The target is a head-tail joining protein, possibly a single domain of it.

Target sequence: MKKAKFFRFTASYVSDGKRVKEDYLVEASCYTEAEANATREMEGREGLAISNIRPVSYHDIAGSDGDIYYEVRADFVTLDERNGAERRAAARVLMLASSVADAVSAHEEYMRGTLSDYELLAVKKTKFIDVFVY

Starting binder, a 73-residue minibinder: SKEEYRRQIEEAERKLRISEKARDEAKEELKENEGKSRKRGGAGSGRFYLMIIENAIKNLRIMIRILKQKIAQ

Computed backbone of the complex, before any changes:
């Protein structure tokens, strides 16, 4: 299964006579595509400037009803193919939710059917206004 | 003991069948949801969930192989 790639970016534009700066996430395979996707998604905004484009590592975007993206970090167990030794693998998921508690609950439900042990390490609110996935 | 290893293999094989069914169902759900991205708050992609299930299957296969090797000694 091919892992999706994401880039963060900042959009600066004029809204109601005021300059605003907002952070976004966009799915793209490379920097050039990320810039094109960001420009297209933000098209039409007064005085638009796109900046701070850089890759970020998220395994997935998920969520229930809500308007805030939370970064959920967890470790899950993987076994060494040669000797069966346990190794920890990090996962980061952006969870759209209404609160930290709701993000935790959504992540737990998401994981319930997997028969995999995991350890939740952190949940934090992000600045992302929106996430563009194709 | 070899008998304990055989019991562990049987349990791991049972879990493997459950996980393979869950993987197949998750793949069908992912296929049904193609093109439905960007629904606000409604649907995750399911790719992370599928990845975790596939990791569990891989772990079970490794464990079964190692247990069988211990019995063969």
């Amino acid at each position: 299964m091919k892992k999706a790639k994401f880039f963060r970016f900042t959009a600066s534009y004029v809204s109601d006579g005021k300059r605003v700066k907002e952070d976004y996430l966009v799915e793209a395979s490379c920097y050039t595509e990320a810039e094109a996707n960001a420009t297209r998604e933000m098209e039409g905004r007064e005085g638009l400037a796109i900046s701070n484009i850089r890759p970020v590592s998220y395994h997935d975007i998920a969520g229930s009803d809500g308007d805030i993206y939370y970064e959920v970090r967890a470790d899950f167990v993987t076994l060494d193919e040669r000797n069966g030794a346990e190794r920890r693998a990090a996962a980061r998921v952006l969870m759209l939710a209404s609160s930290v508690a709701d993000a935790v609950s959504a992540h737990e439900e998401y994981m319930r059917g997997t028969l995999s042990d995991y350890e939740l390490l952190a949940v934090k609110k992000t600045k992302f206004i929106d996430v563009f996935v194709y | 003991s070899k008998e304990e290893y055989r019991r562990q293999i049987e349990e791991a094989e049972r879990k493997l069948r459950i996980s393979e069914k869950a993987r197949d169902e998750a793949k069908e759900e992912l296929k049904e949801n193609e093109g439905k991205s960007r629904k606000r708050g409604g649907a995750g992609s399911g790719r992370f969930y599928l990845m975790i299930i596939e990791n569990a299957i891989k772990n079970l296969r490794i464990m079964i192989r190692i247990l069988k090797q211990k019995i063969a000694q």

Nothing here is measured in the lab: every structure, and the effect of every mutation, comes from computational prediction.

## Step 1: A43→L

The mutation A43→L leaves predicted affinity essentially unchanged. A43 lies in the binder's loop and only grazes target G63. Leucine reaches toward target A62 and Y110 as well, but these contacts are just as faint, so the added hydrophobic surface seems to find nowhere to settle. The starting design remains the baseline.

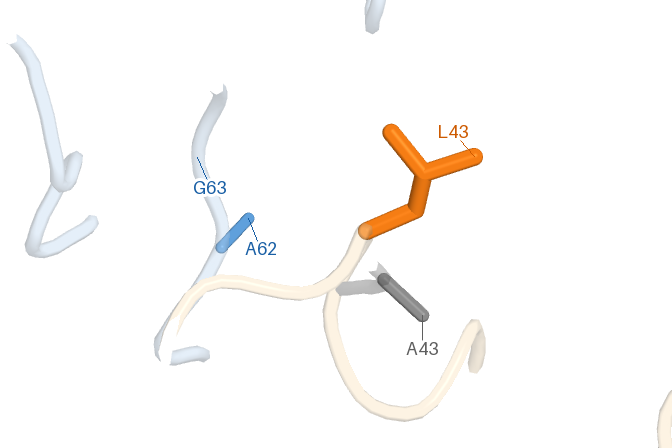
A43→L beside target A62 and G63, with the old side chain in gray, the new one in orange and target residues in blue. The close-ups each come from a single predicted structure, whose polar contacts are dashed; some don't hold up in repeat predictions, and the text doesn't count them.

## Step 2: S45→N

In the same loop, S45→N performs about like the baseline in silico. The serine hydrogen-bonds to target D60, whereas asparagine merely brushes it, and binder F48 also loses its packing on target Y110. Neither contact appears essential, and the mutation is not kept.

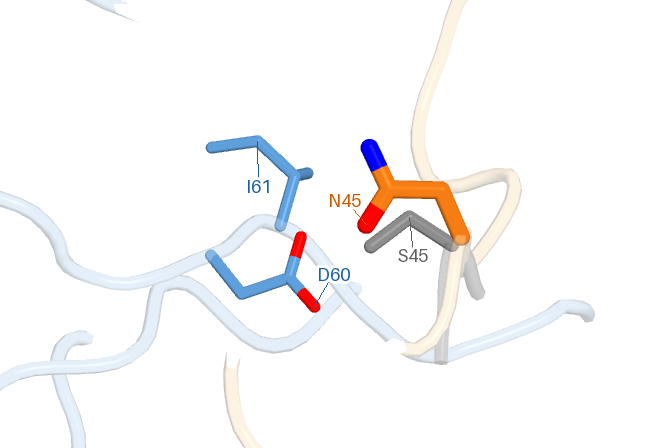
S45→N with target D60 and I61.

## Step 3: N59→D

N59→D is predicted to impair binding severely. On the binder's second helix, N59 hydrogen-bonds to the backbone of target V77 and L79 and packs against T78 and L79, all in a strand. With aspartate, no reliable bound arrangement emerges. The two side chains are nearly the same shape, but aspartate cannot donate a hydrogen bond and brings a negative charge, a likely mismatch for backbone carbonyls. N59 stays.

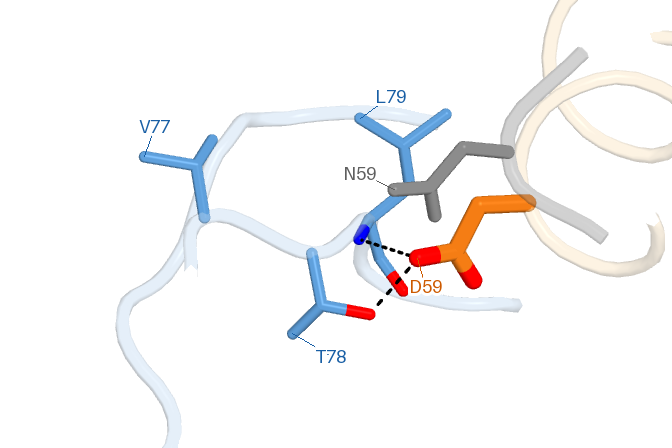
N59→D with target V77, T78 and L79.

## Step 4: N59→T

With N59→T, predicted affinity is far lower than the baseline's. Threonine still packs on target L79 but makes neither backbone hydrogen bond, and binder I66 loses contact with target N83. A new backbone-to-backbone bond between binder G41 and target V131 does not compensate. Being polar and uncharged is apparently not enough here, and the mutation is dropped.

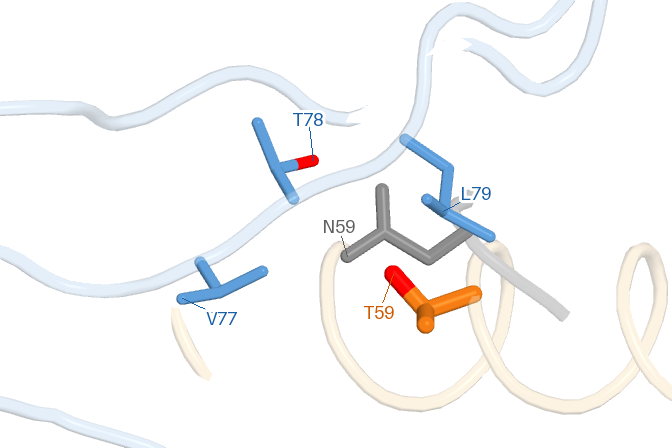
N59→T with target V77, T78 and L79.

## Step 5: N59→S

N59→S underperforms the baseline by a wide margin in silico. Like threonine, serine retains only the packing on target L79. Elsewhere, binder N55 gains packing on target T78, while binder F48 loses target Y110. A short hydroxyl side chain probably cannot span two backbone sites as an amide does, so asparagine is retained.

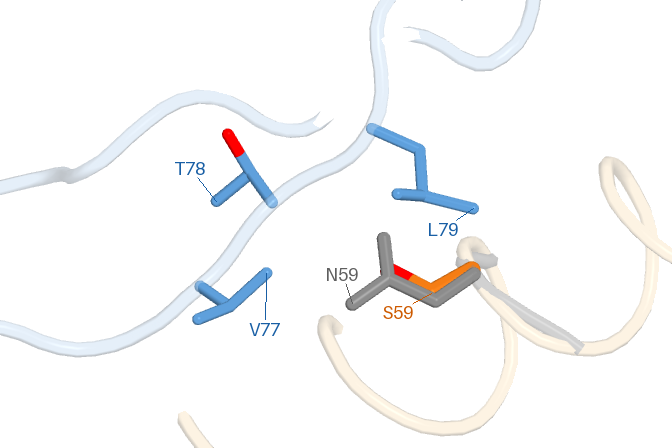
N59→S with target V77, T78 and L79.

## Step 6: I62→L

The mutation I62→L is predicted to impair binding. One helical turn beyond binder N59, I62 packs on target L79 and E81; leucine keeps only L79. Binder R65 also loses its hydrogen bond to the backbone of target E81, and binder I66 its packing on target N83. As in step 5, binder N55 gains a contact and F48 loses one. Since the isomers have the same volume, branching probably matters in seating this end of the helix. I62 stays.

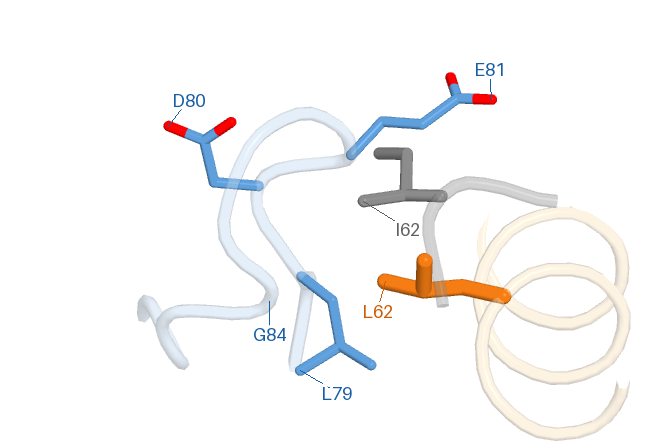
I62→L with target L79, D80, E81 and G84.

## Step 7: N59→W

For N59→W, computed affinity is much lower. Tryptophan packs on target L79 and E86 but forms neither of asparagine's backbone bonds. Distant contacts shift too: binder R40 loses its salt bridge to target D130, and binder F48 trades target V93 and Y110 for F76. Bulk seems no substitute for the hydrogen bonds, which none of the four replacements is seen to reproduce. The baseline stands.

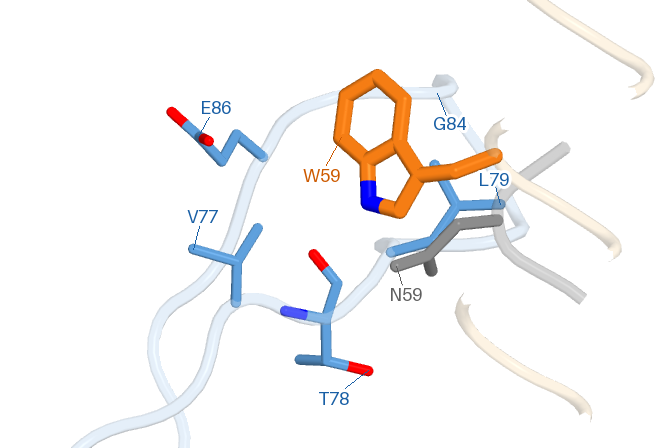
N59→W with target V77, T78, L79, G84 and E86.

## Step 8: F48→R

F48→R greatly underperforms in silico. Near the start of the binder's second helix, F48 packs against target H59, D60, A91, V93 and Y110, a largely nonpolar surface with a polar edge. Arginine might in principle pair with D60, but the model cannot place this variant with confidence. Exchanging a well-packed ring for a charge that prefers water is the probable cost, and the mutation is discarded.

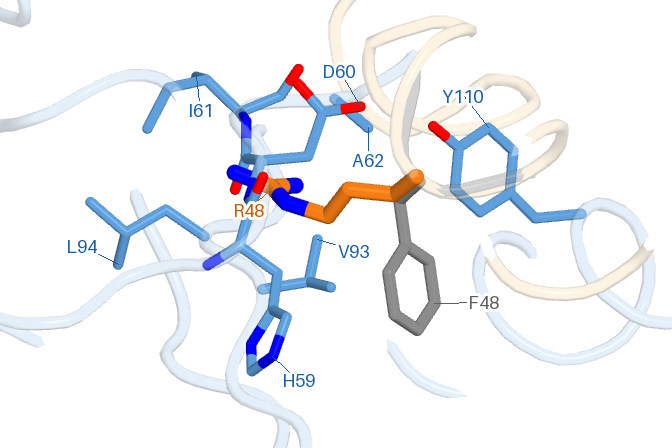
F48→R, with the variant laid onto the baseline's pose, among target H59, D60, I61, A62, V93, L94 and Y110.

## Step 9: F48→K

Predicted affinity is far lower with F48→K. Again no dependable complex is obtained, so lysine's contacts cannot be read. Its flexible chain presumably replaces little of the ring's packing on target A91, V93 and Y110. Both results argue against a positive charge here, though neither shows whether another hydrophobic residue would serve. F48 is retained.

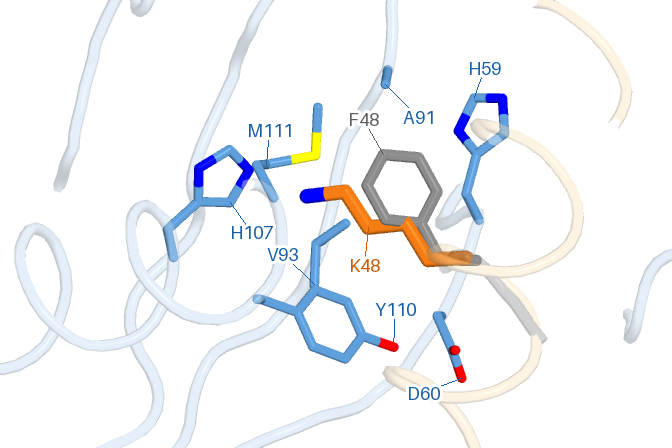
F48→K, with the variant laid onto the baseline's pose, among target H59, D60, A91, V93, H107, Y110 and M111.

## Step 10: G42→M

G42→M makes no appreciable difference to predicted binding. In the binder's loop, glycine skims target G63, and methionine instead skims target I61. As at position 43, a larger nonpolar side chain finds no real packing, and the baseline is unchanged.

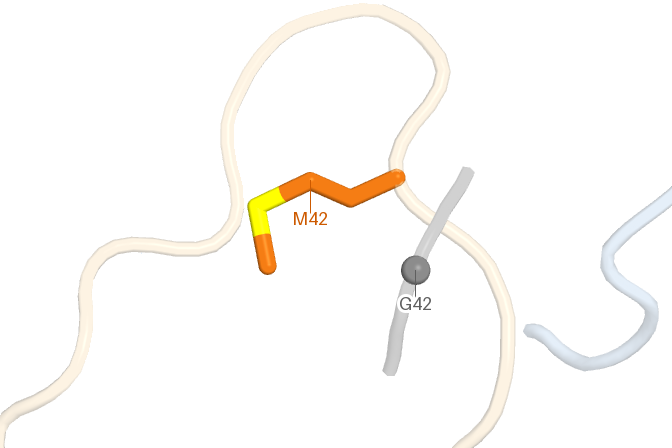
G42→M, with the old binder laid onto the new pose and no target residue near enough to be drawn.

## Step 11: M51→F

M51→F is predicted to improve binding. On the binder's second helix, methionine packs against target M1 and F76. Phenylalanine packs on M1 alone in this model, and binder F48 loses target Y110, so the contacts do not explain the gain. One possibility is that a rigid ring covers this nonpolar patch with less loss of freedom than flexible methionine. The variant becomes the baseline.

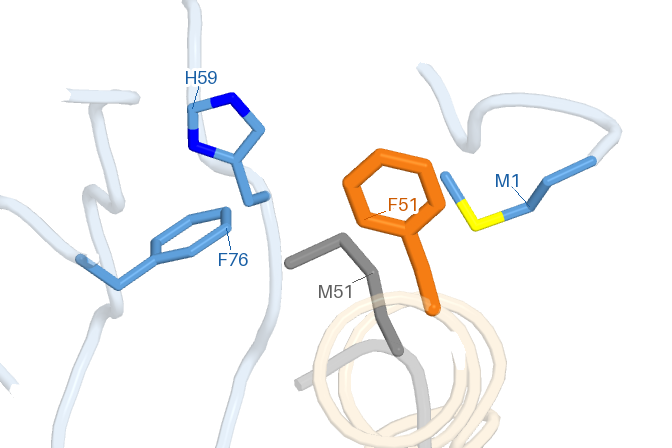
M51→F with target M1, H59 and F76.

## Step 12: I52→L

Added to the new baseline, I52→L outperforms it in silico. Both side chains pack from the second helix onto target F76, M111 and T114, so the gain involves no new partner. Leucine may fit the same hydrophobic surface more comfortably, and it generally favors helices more than isoleucine does. The same exchange lowers predicted affinity at binder position 62, which suggests that local shape is decisive. The baseline now carries M51→F/I52→L.

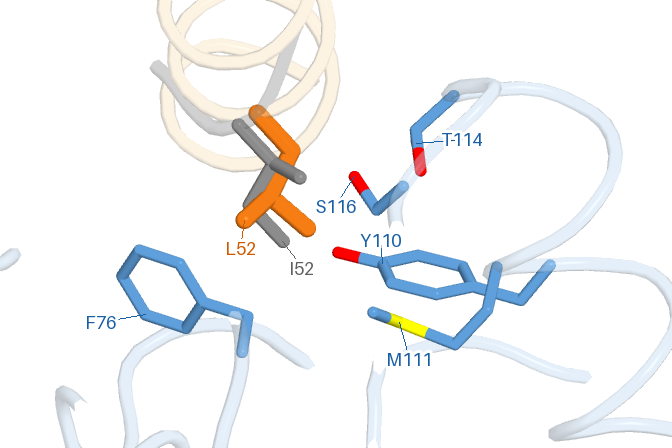
I52→L with target F76, Y110, M111, T114 and S116.

## Step 13: S19→Y

S19→Y is predicted to impair binding strongly. S19, on the binder's first helix, is only just in contact with target L115. Tyrosine packs against that leucine, and binder K58 gains packing on target E81. These added contacts do not account for the decline; the large ring may strain the binder's fold or its approach to the target. Serine stays.

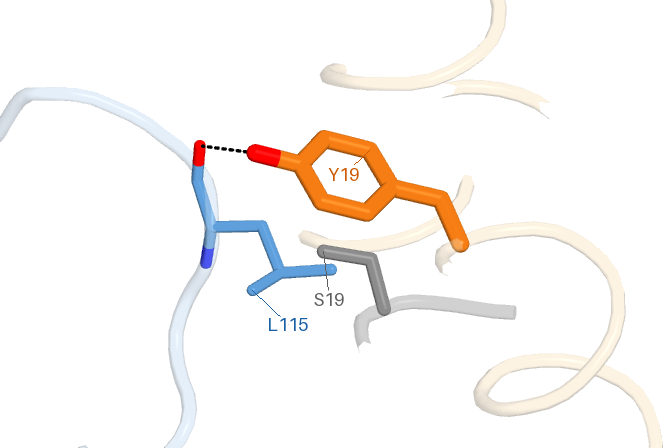
S19→Y with target L115.

## Step 14: M63→K

With M63→K, predicted affinity holds roughly level. Methionine, on the binder's second helix, lightly touches target L79, while lysine packs against it, presumably through its aliphatic stem. A charge seems tolerable at this marginal position, unlike at binder position 48, but it brings no clear benefit and is not carried forward.

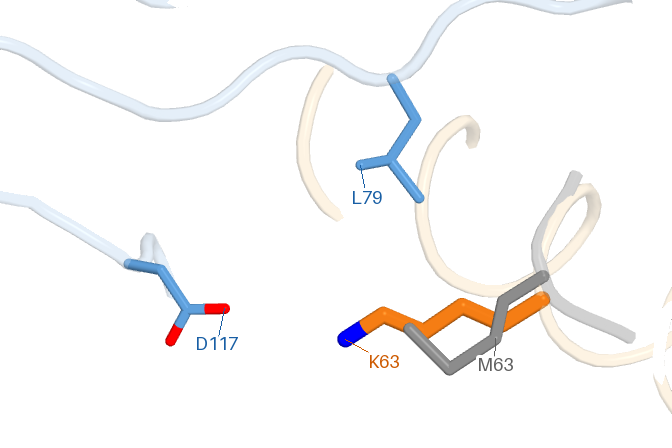
M63→K with target L79 and D117.

## Step 15: Y49→T

Y49→T is about even with the baseline in silico. From the second helix, tyrosine packs on target Y110, G113 and T114 and hydrogen-bonds to the G113 backbone. Threonine keeps Y110 and T114 but gives up G113. The binder's loop also changes partners: G44 loses its backbone bond to target I61, R38 gains a bond to that residue's backbone, and the S45 backbone bonds to target D60. Binder F48 regains target Y110. These gains may offset the smaller side chain, and the baseline keeps Y49.

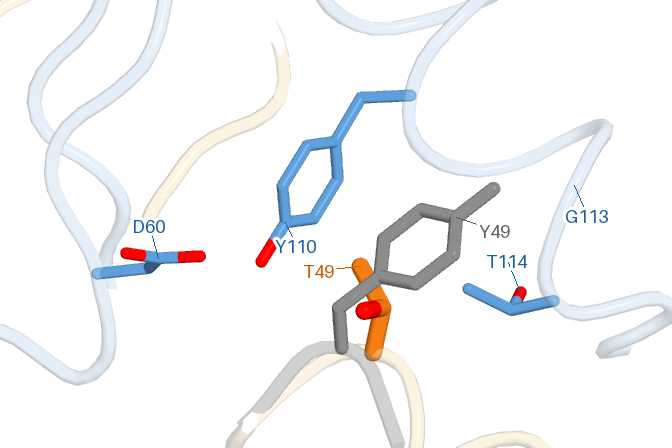
Y49→T with target D60, Y110, G113 and T114.

## Step 16: N55→D

Predicted affinity is lower with N55→D. One turn before binder N59, N55 packs on target F76 and hydrogen-bonds to target T78 and the V77 backbone. Aspartate keeps only the T78 bond. New hydrogen bonds from the binder's L52 backbone to target S116, and from binder K58 to target T78, do not make up the difference. Loss of the amide donor is again a plausible cause, though the penalty is milder than at position 59. N55 is retained.

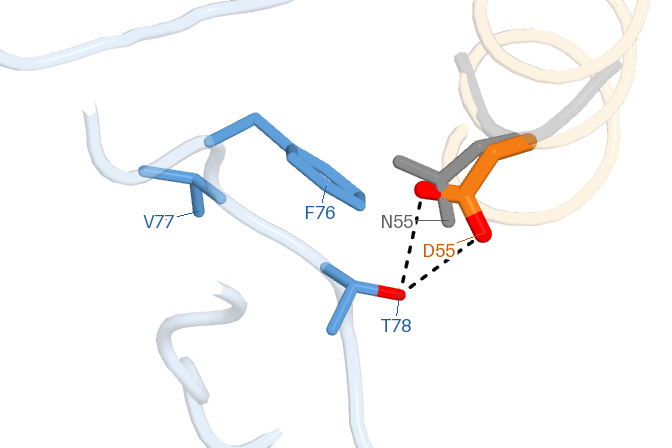
N55→D with target F76, V77 and T78.

## What this target wants from a binder

The best design overall carries M51→F/I52→L. It far outperforms the starting design in silico, and its interface is modelled with confidence.

Final sequence: SKEEYRRQIEEAERKLRISEKARDEAKEELKENEGKSRKRGGAGSGRFYLFLIENAIKNLRIMIRILKQKIAQ

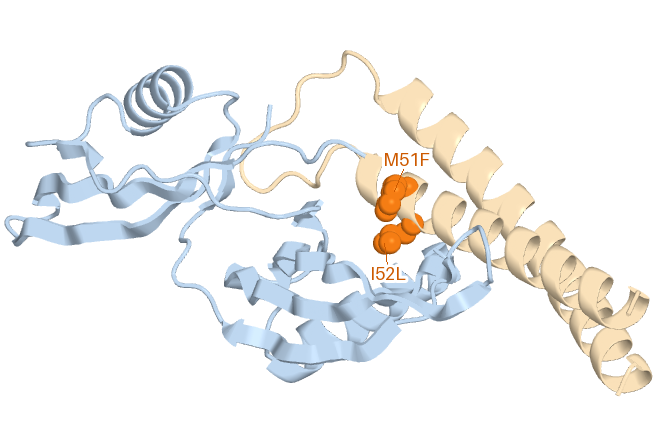
The final complex, with the target in pale blue, the binder in pale orange and the side chains that differ from the start as orange spheres.

The predictions favor an interface carried by the binder's second helix. Its early turns need hydrophobic side chains: F48 against target H59, D60 and A91, F51 against target M1 and F76 (a contact present in the final model), and L52 against target F76, M111 and T114. Further along, the target's V77–L79 strand calls for neutral amides, at binder N55 and above all N59, that hydrogen-bond to its backbone. Beyond them, isoleucine is preferred to leucine at binder position 62, against target L79 and E81.

The binder's loop appears more forgiving, tolerating the mutations tried at 42, 43 and 45, and helix positions 49 and 63 each accept a quite different residue. The predictions disfavor positive charge at binder position 48, aspartate at 55, every tested replacement of N59, and a bulky tyrosine at 19. Throughout, extra contacts are a poorer guide to predicted affinity than side chains whose shape and hydrogen bonding suit their site.